The target is ribosomal protein S6 from Glaucocystis, a component of the small ribosomal subunit; the sequence used may be one domain of it. The binder is a nanobody, a single antibody domain that usually grips its target through three loops, CDR1, CDR2 and CDR3. No binding was measured for this account: the structures and the effects of every edit are predictions.

Target sequence: MSITTLKKLQNLNDYETVYILKPDLTASSIMEDIQKYQSLLLEKGADKFIIQNRGKCELVNPVNKFTYGVYVQMNYKAEGKIISLLEKALRLNENVLRFLTIKK

Starting nanobody sequence: QVQLVETGGGLVQAGGSLRLSCVASGGTSSIWRMGWFRQAPGKERDFVAGIIIGLGIKYYQDSVKGRFTISRDNAKNTVYLQMNSLKPEDTAVYYCKAEPLLSSSGESSGDVWGRGTLVTVSS

The predicted pose of the binder on its target:
């Protein structure tokens, strides 16, 4: 194991990312998006994933005209620098209505 | 340190309604998620409803959707659970939970629980 790998393990933080998908997506489309973000993070050294599809949620202030969405919660360990990459991918995906990342 | 106090529990007939309140005090500006959980006698604590303050979303356990409504009064740091069409299986101690952005002291894992309020629904 390289010294760079050991330093990455020492720099891993606990994160929770919540993202809300369009309510009209098929189950397979939802799974594809979930797998896409998990794979992106895995490729960059994240681990310890717990991913939950929490189902339909109500949007209190429907700015983009949706009143409901699909709530996905993803808990993981990652380097902080990868979060900007994840959030860029989330912003570019038209299926993603909202997202928030919390460092725990 | 955040502290939570639940009120509004009591005895109610099936089909009736109750409104639970959870008042948060101390360090509350860092709370990003709040929710309600319940524990029936001899059972584990189960999720009921949640609100993510920063995203403006509400979400519910399937068994309470359409009957329960979670809401928040930002000015009073208070979260409510309006419970309608109550059933005997809703009988439990209801707990409020708050999740702060930062773990404060080493006394907790970051999540804070209230003491609970008993709801009894009679047939």
């Amino acid at each position: 194991m390289s010294i760079t790998t050991l330093k990455k393990l020492q720099n891993l933080n606990d994160y929770e990312t919540v993202y809300i998908l369009k309510p009209d997506l098929t189950a397979s489309s939802i799974m594809e998006d979930i797998q896409k973000y998990q794979s992106l993070l895995l490729e960059k050294g994240a681990d310890k994933f717990i991913i939950q599809n929490r189902g339909k949620c109500e949007l209190v202030n429907p700015v983009n005209k949706f009143t409901y969405g699909v709530y996905v919660q993803m808990n993981y360990k990652a380097e902080g620098k990868i979060i900007s990459l994840l959030e860029k991918a989330l912003r570019l995906n038209e299926n993603v209505l909202r997202f928030l990342t919390i460092k725990k | 340190q955040v502290q939570l106090v639940e009120t509004g529990g009591g005895l109610v007939q099936a089909g009736g309604s109750l409104r639970l309140s959870c008042v948060a005090s101390g360090g509350t500006s860092s709370i990003w998620r709040m929710g309600w959980f319940r524990q029936a006698p001899g059972k584990e604590r189960d999720f009921v409803a949640g609100i993510i303050i920063g995203l403006g979303i509400k979400y519910y356990q399937d068994s309470v959707k359409g009957r329960f409504t979670i809401s928040r009064d930002n000015a009073k740091n208070t979260v409510y659970l309006q419970m309608n069409s109550l059933k005997p299986e809703d009988t439990a101690v209801y707990y409020c939970k708050a999740e702060p952005l930062l773990s404060s002291s080493g006394e907790s894992s970051g999540d804070v629980w209230g003491r609970g309020t008993l709801v009894t629904v009679s047939s």

Residues in both chains are numbered sequentially, so the nanobody positions do not follow an antibody numbering scheme.

In the starting model, the nanobody sat against a strand-rich face of S6 that mixes greasy and charged side chains. CDR2 covered much of the greasy part. Binder I52 packed against target V18 and Y71, I57 against I20, C57 and L59, L55 against L100, and Y59 against Y71. The CDR2 backbone also ran hydrogen bonds to the target: G56 paired with V60 and K58 with E58, backbone to backbone, while the backbone of L55 bonded to R98.

CDR1 handled a more polar patch. Binder R33 formed a salt bridge with target E16 and hydrogen bonds to Y71 and Q73, although it also lay near the like-charged K104. Its neighbor W32 packed on E16 and I102. From CDR3, E99 made a salt bridge with K104 but sat close to the like-charged E16, and L101 packed on I102.

Each candidate below was compared with the parent sequence, meaning the best design up to that point.

## Candidate 1: L102G

The edit L102G, in CDR3, was predicted to make the nanobody bind worse, so the starting design remained the parent sequence. L102 had no steady contact with the target, and the candidate could not be placed reliably enough to read new ones. The contacts therefore do not explain the loss.

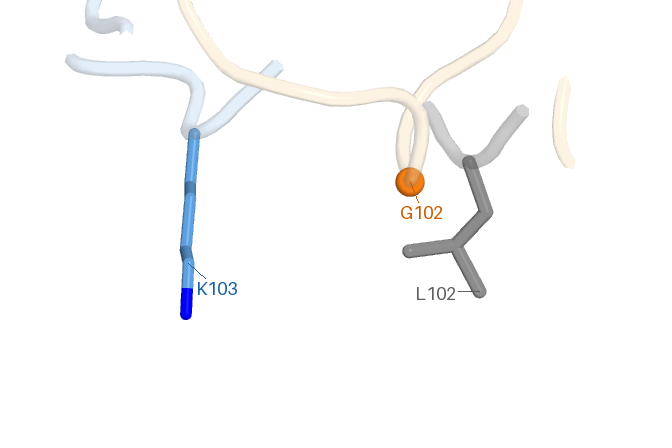
Binder position 102 near target K103, with the old leucine in gray, the new glycine in orange and the target residue in blue. These views use one predicted model apiece and draw its polar contacts as dashes; the description keeps to bonds found in a majority of the models.

## Candidate 2: R33K + L55W + G56L

This candidate combined R33K in CDR1 with L55W and G56L in CDR2. It was expected to reduce affinity, and the parent sequence stayed unchanged. In the parent, R33 bridged to target E16, L55 packed on L100 and bonded to R98 through its backbone, and G56 paired with the V60 backbone. The model of the candidate was too uncertain to show which of these survived. Both CDR2 edits put a larger side chain into a closely packed stretch, so crowding may have contributed, but the three effects could not be separated here.

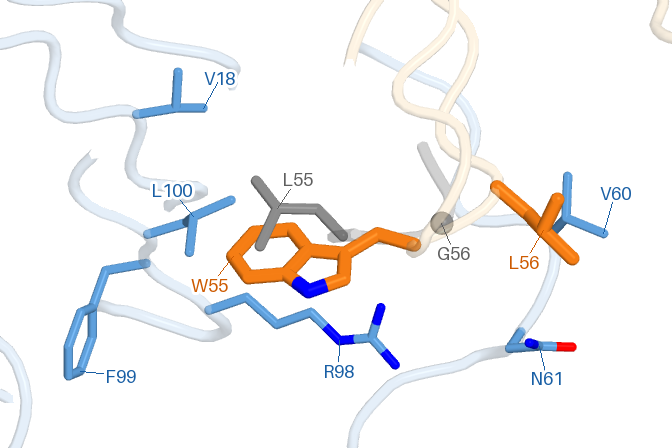
L55W and G56L in CDR2, shown with target residues V18, V60, N61, R98, F99 and L100.

## Candidate 3: W32Y + I52V + I57A

W32Y in CDR1 was joined here by I52V and I57A in CDR2. The candidate underperformed the parent sequence in silico and was set aside. W32 had packed on target E16 and I102, I52 on V18 and Y71, and I57 on I20, C57 and L59. No dependable arrangement emerged for the replacements. All three were smaller than the residues they replaced, so lost greasy contact is a plausible reason, though the blame could not be assigned to any one edit.

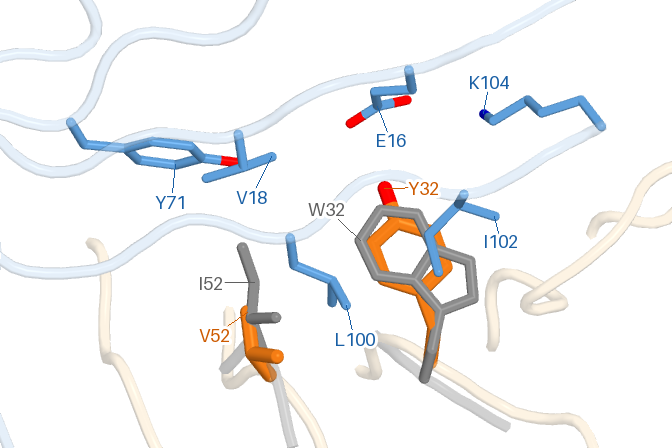
W32Y and I52V, shown with target residues E16, V18, Y71, L100, I102 and K104.

## Candidate 4: R33K

R33K, now tried alone, was predicted to leave binding about the same, and the parent sequence was kept. K33 held the salt bridge with target E16 but lost the hydrogen bonds to Y71 and Q73. Its like-charged neighbor was now R54 rather than K104, and W32 gained packing on L100. The retained positive charge probably mattered most. Because R33K was nearly neutral by itself in the same parent sequence, the loss seen for R33K + L55W + G56L points toward L55W, G56L or both.

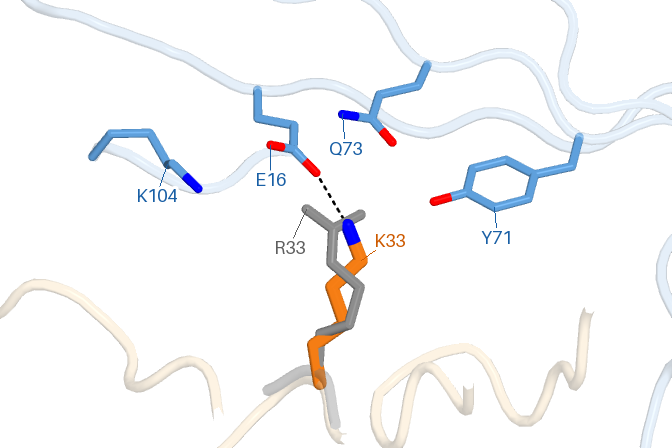
R33K in CDR1, shown with target residues E16, Y71, Q73 and K104.

## Candidate 5: T28I + G54P + S108K

This candidate carried one edit in each loop: T28I in CDR1, G54P in CDR2 and S108K in CDR3. Together they were predicted to stabilize the complex, and the candidate became the new parent sequence. None of the three original residues had touched the target steadily. Afterward, P54 packed on target L100, K108 only grazed K104, and I28 still made no steady contact. The new greasy contact at P54 is the clearest visible gain, but the edits arrived together, so none can be credited alone.

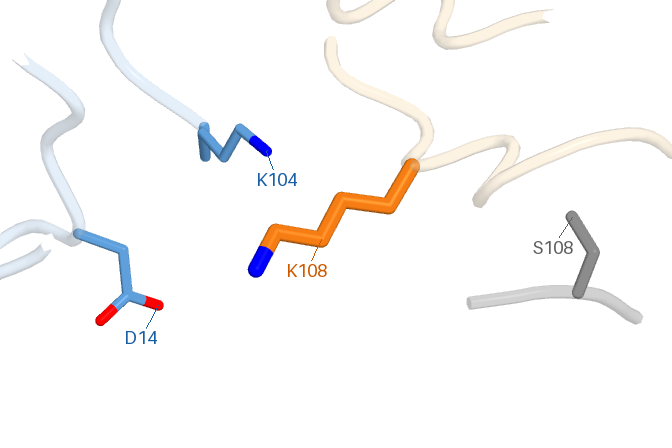
S108K in CDR3, shown with target residues D14 and K104.

## Candidate 6: I52Y

I52Y, in CDR2, was expected to reduce affinity greatly, and the parent sequence was retained. I52 had packed on target V18 and Y71, a compact greasy contact near the middle of the interface. The model gave no trustworthy placement for the tyrosine. Its much larger ring was probably too bulky for the space that isoleucine had filled.

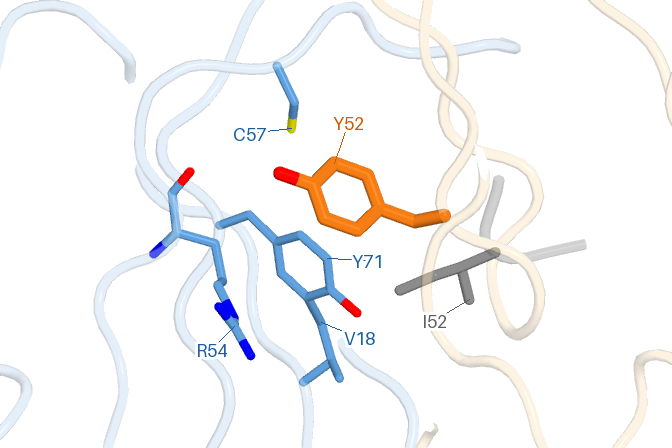
I52Y in CDR2, shown with target residues V18, R54, C57 and Y71.

## Candidate 7: Y59L

Y59L, at the far end of CDR2, was predicted to destabilize the complex, so it was not carried forward. Y59 had packed on target Y71, one aromatic ring against another. L59 packed instead on R54 and C57, while binder I57 picked up a contact with target L59. The number of neighbors did not fall, but their nature changed; losing the aromatic partner for Y71 is a likely reason for the decline.

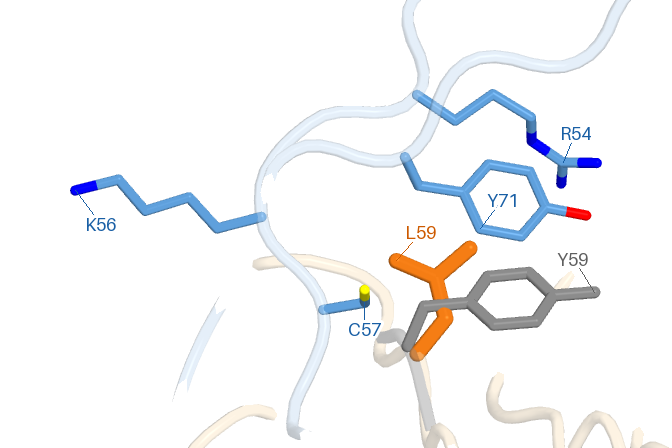
Y59L in CDR2, shown with target residues R54, K56, C57 and Y71.

## Candidate 8: R33I

R33I returned to the CDR1 position that had already been tried as lysine. This candidate was predicted to bind far worse, and the parent sequence stood. Isoleucine has no charge with which to answer target E16, and it cannot form the side-chain hydrogen bonds that R33 made to Y71 and Q73. No reliable pose was available to show what replaced them. Since lysine had been tolerated, the missing positive charge is the likeliest cause.

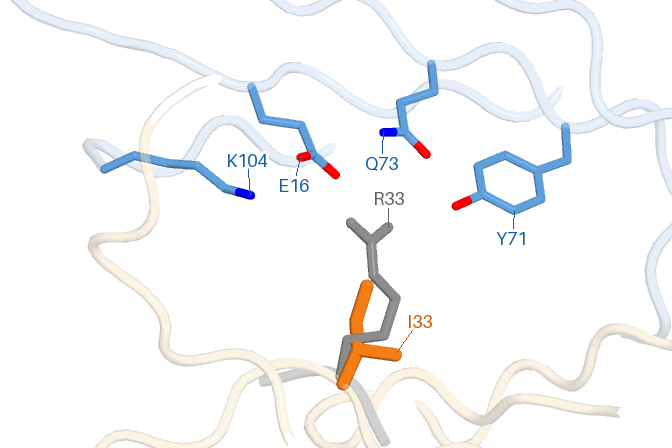
R33I in CDR1, shown with target residues E16, Y71, Q73 and K104.

## Candidate 9: K58I

K58I, in CDR2, outperformed the parent sequence in silico and took its place. The backbone of K58 had paired with the backbone of target E58, while its side chain packed on E58 and V60. The edit kept the backbone pairing, which does not depend on the side chain, and kept the packing on V60; only the packing on E58 dropped away. A greasy side chain probably suited V60 better than a charged one did.

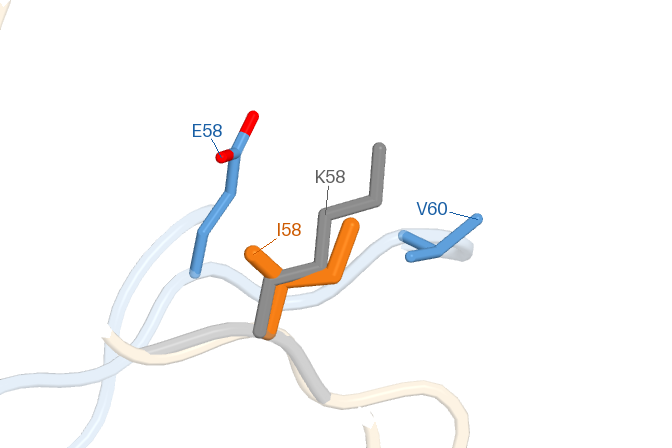
K58I in CDR2, shown with target residues E58 and V60.

## Candidate 10: W32Y

W32Y, previously seen only in company, was now tested alone in CDR1. It was expected to enhance affinity and became part of the parent sequence. By this stage W32 was packing on target E16, L100 and I102. Y32 kept all three contacts and added a hydrogen bond to E16. In addition, binder E99 no longer sat close to the like-charged E16. The tyrosine hydroxyl offered a polar partner for the acid while the ring still covered the greasy residues, which probably explains the gain. The result also makes I52V and I57A the likelier sources of the earlier combined loss, although the parent sequence had changed in between.

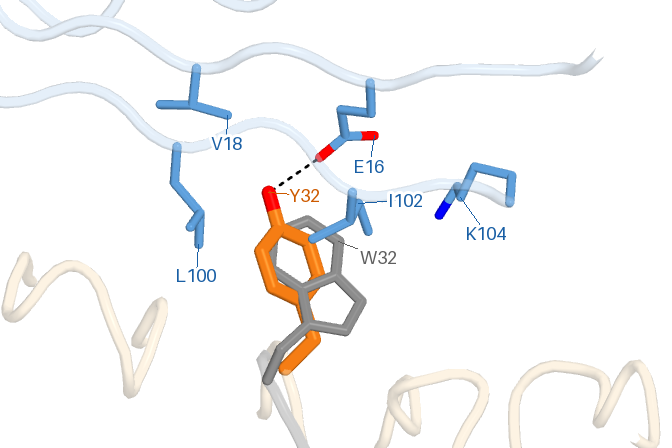
W32Y in CDR1, shown with target residues E16, V18, L100, I102 and K104.

## Candidate 11: Y32K + I58L + L102T

Here Y32K in CDR1, I58L in CDR2 and L102T in CDR3 were made together. The candidate was predicted to bind far worse, and the parent sequence was unchanged. K32 lost the hydrogen bond to target E16 and nearly all the packing, keeping only a glancing touch on I102. L58 preserved the contacts of I58 with E58 and V60. T102 gave up the packing of L102 on K104, and R33 lost its hydrogen bond to Q73. The largest visible loss was at position 32, where lysine has no aromatic ring, but no single edit was isolated.

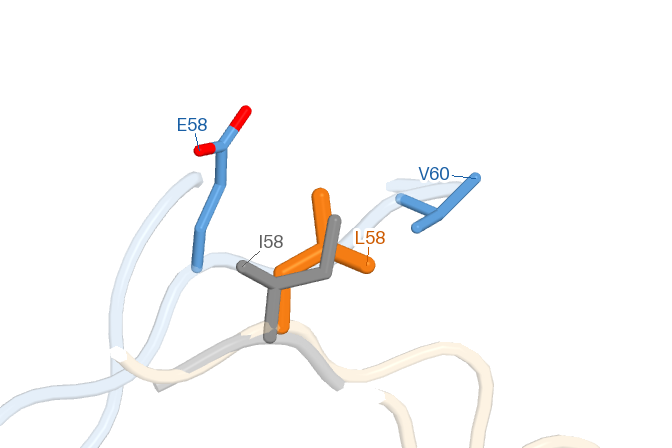
I58L in CDR2, shown with target residues E58 and V60.

## Candidate 12: G110A

G110A, in CDR3, was predicted to leave the complex about as stable as before, so the parent sequence remained in place. Neither the glycine nor the alanine made steady contact with the target. A small change away from the interface would be expected to matter little.

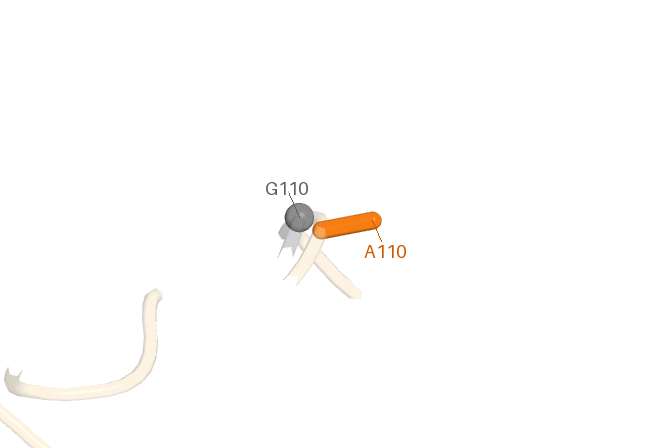
G110A in CDR3, with no target residue near enough to be drawn.

## Candidate 13: R33E

R33E reversed the charge at the CDR1 position facing target E16. It was expected to weaken affinity severely, and the parent sequence was kept. R33 had bridged to E16 and bonded to Y71 and Q73, despite lying near the positive R54 and K104. No dependable pose showed where the glutamate went. Placing one acid opposite another probably turned an attraction into a repulsion.

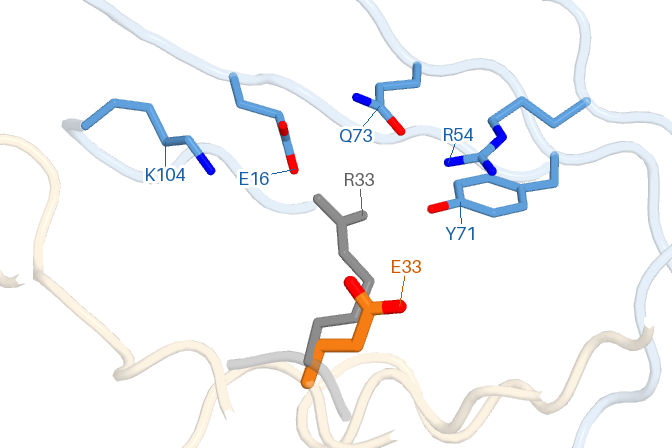
R33E in CDR1, shown with target residues E16, R54, Y71, Q73 and K104.

## Candidate 14: L102G

L102G was the first edit tried, and it was now repeated in the improved parent sequence. This time it was predicted to bind about equally well, and it was not adopted. L102 had come to pack on target K104, whereas G102 merely brushed K103. Losing that contact cost little, so it was probably a minor one. The same edit had looked harmful in the starting design, a reminder that an edit's effect can depend on the sequence around it.

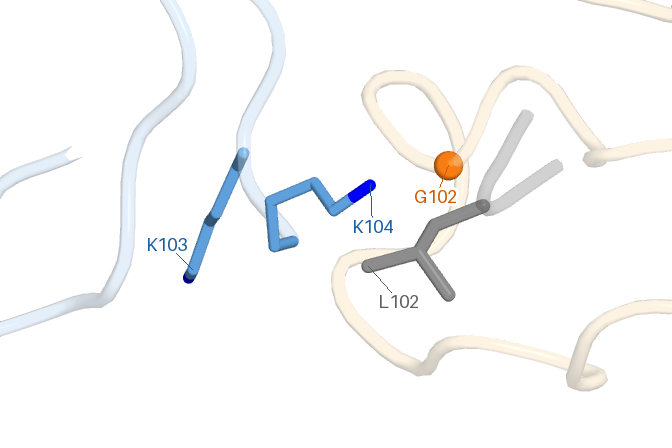
L102G in CDR3, shown with target residues K103 and K104.

## Candidate 15: I57T

I57T, in CDR2, was predicted to destabilize the complex strongly, and the parent sequence held its place. I57 had packed on target I20, C57 and Y71. The model could not settle on a reliable position for the edited binder. Threonine is smaller than isoleucine and carries a polar hydroxyl, so it was probably a poor filler for this greasy site.

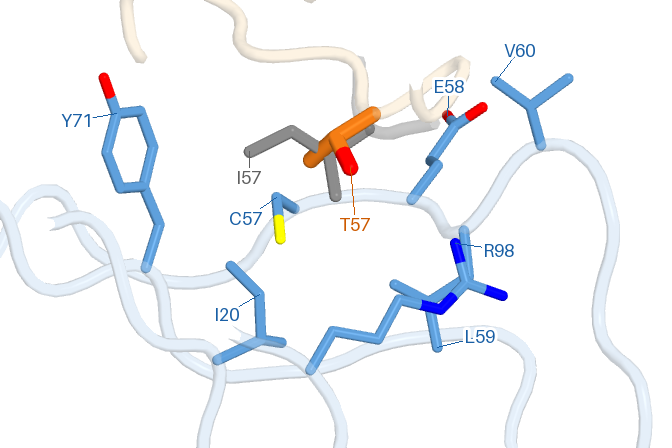
I57T in CDR2, shown with target residues I20, C57, E58, L59, V60, Y71 and R98.

## Candidate 16: I58H + Y59M + L102W

This candidate joined I58H and Y59M in CDR2 with L102W in CDR3. It fell far behind the parent sequence in silico and was rejected. H58 kept the backbone pairing with target E58 and the packing on V60, but not the packing on E58. M59 stayed on Y71 and added R54, while W102 exchanged its packing on K104 for a light touch on K103. Elsewhere, I52 lost its contact with V18. Replacing greasy I58 and aromatic Y59 may both have hurt, but the combination does not show how much each contributed.

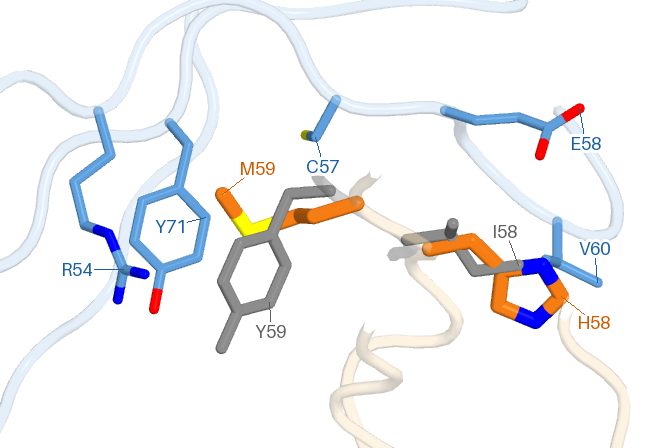
I58H and Y59M in CDR2, shown with target residues R54, C57, E58, V60 and Y71.

## Candidate 17: S105R

S105R, in CDR3, was expected to leave affinity about the same, and the parent sequence stayed as it was. Neither serine nor arginine held a steady contact with the target. The added positive charge apparently found no useful partner.

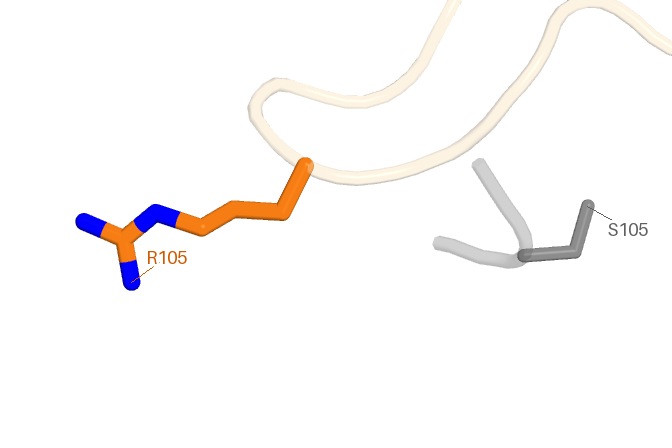
S105R in CDR3, with no target residue near enough to be drawn.

## Candidate 18: K108R

K108R exchanged one positive side chain for another in CDR3. The candidate was predicted to match the parent sequence closely and was not carried forward. K108 had only skimmed target D14 and K104, and R108 made no steady contact. With the charge unchanged and so little contact to lose, a small effect is unsurprising.

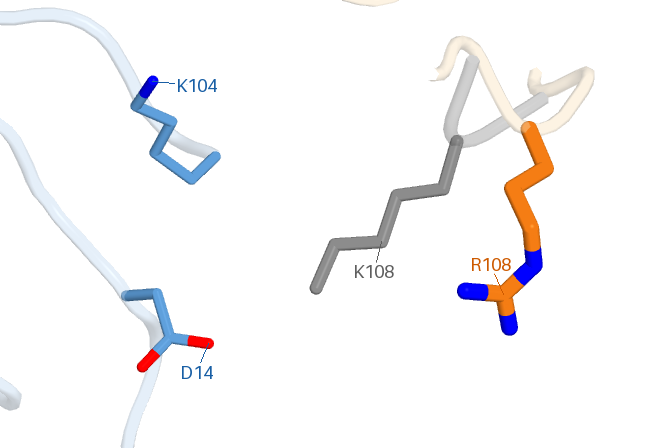
K108R in CDR3, shown with target residues D14 and K104.

## Candidate 19: I52M

I52M, in CDR2, was predicted to bind worse, leaving the parent sequence unchanged. Methionine packed on target V18 and Y71, just as isoleucine had. The listed contacts therefore do not explain the decline; the different shape of the side chain may have fitted less well.

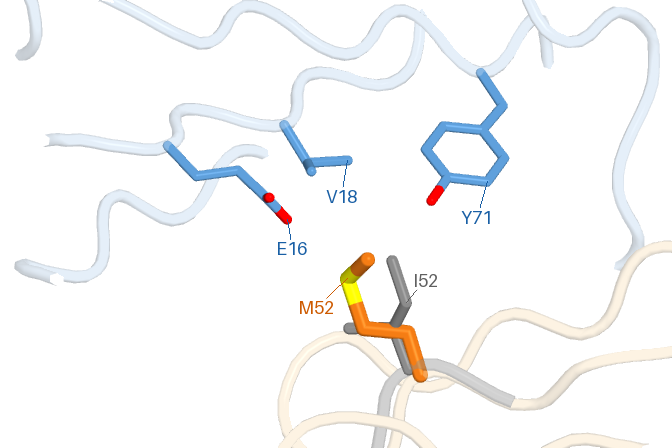
I52M in CDR2, shown with target residues E16, V18 and Y71.

## The best design

The best design was the parent sequence left by W32Y. It differed from the starting nanobody by T28I, W32Y, G54P, K58I and S108K, and it was predicted to bind far better. Its modelled interface deserves moderate confidence, not certainty.

Final nanobody sequence: QVQLVETGGGLVQAGGSLRLSCVASGGISSIYRMGWFRQAPGKERDFVAGIIIPLGIIYYQDSVKGRFTISRDNAKNTVYLQMNSLKPEDTAVYYCKAEPLLSSSGEKSGDVWGRGTLVTVSS

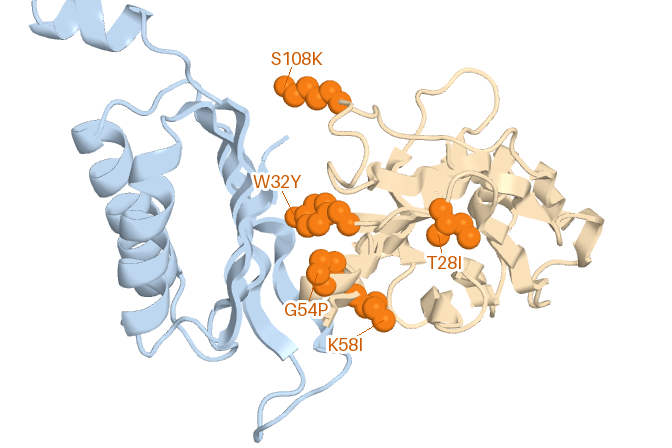
The whole final complex, with the target in pale blue, the binder in pale orange and the side chains that differ from the start as orange spheres.

## What this target wants from a binder

The predictions favor a positive charge at binder position 33, facing target E16. Arginine and lysine performed about equally, while isoleucine and glutamate were both far worse. Next to it, position 32 favors an aromatic residue that can also form a hydrogen bond: tyrosine improved on tryptophan. Lysine there coincided with a large loss, though alongside two other edits.

CDR2 needs greasy side chains of the right shape. Isoleucine was the best residue tried at position 52, where tyrosine was far worse and methionine worse. It also served best at 57, where threonine was far worse; the smaller valine at 52 and alanine at 57 were tested only in a losing combination. At 58, isoleucine improved on lysine, while leucine and histidine appeared only in combinations that failed. Position 59 favors tyrosine against target Y71, since leucine was worse and methionine was part of another failed group.

L55 and G56 are best left alone, because enlarging both probably did harm, though which one mattered more is unresolved. Proline at 54 gained a contact with L100, but its benefit was never separated from that of T28I and S108K.

In CDR3, the salt bridge between binder E99 and target K104 looks worth keeping, although it was never tested. Single edits at 105, 108 and 110 changed little, and position 102 tolerated glycine only in the improved design. The predictions therefore favor protecting the charged contact at 33 and the greasy CDR2 surface first, and avoiding lost or reversed charge at 33, polar or poorly shaped residues at 52 and 57, and loss of the aromatic ring at 59.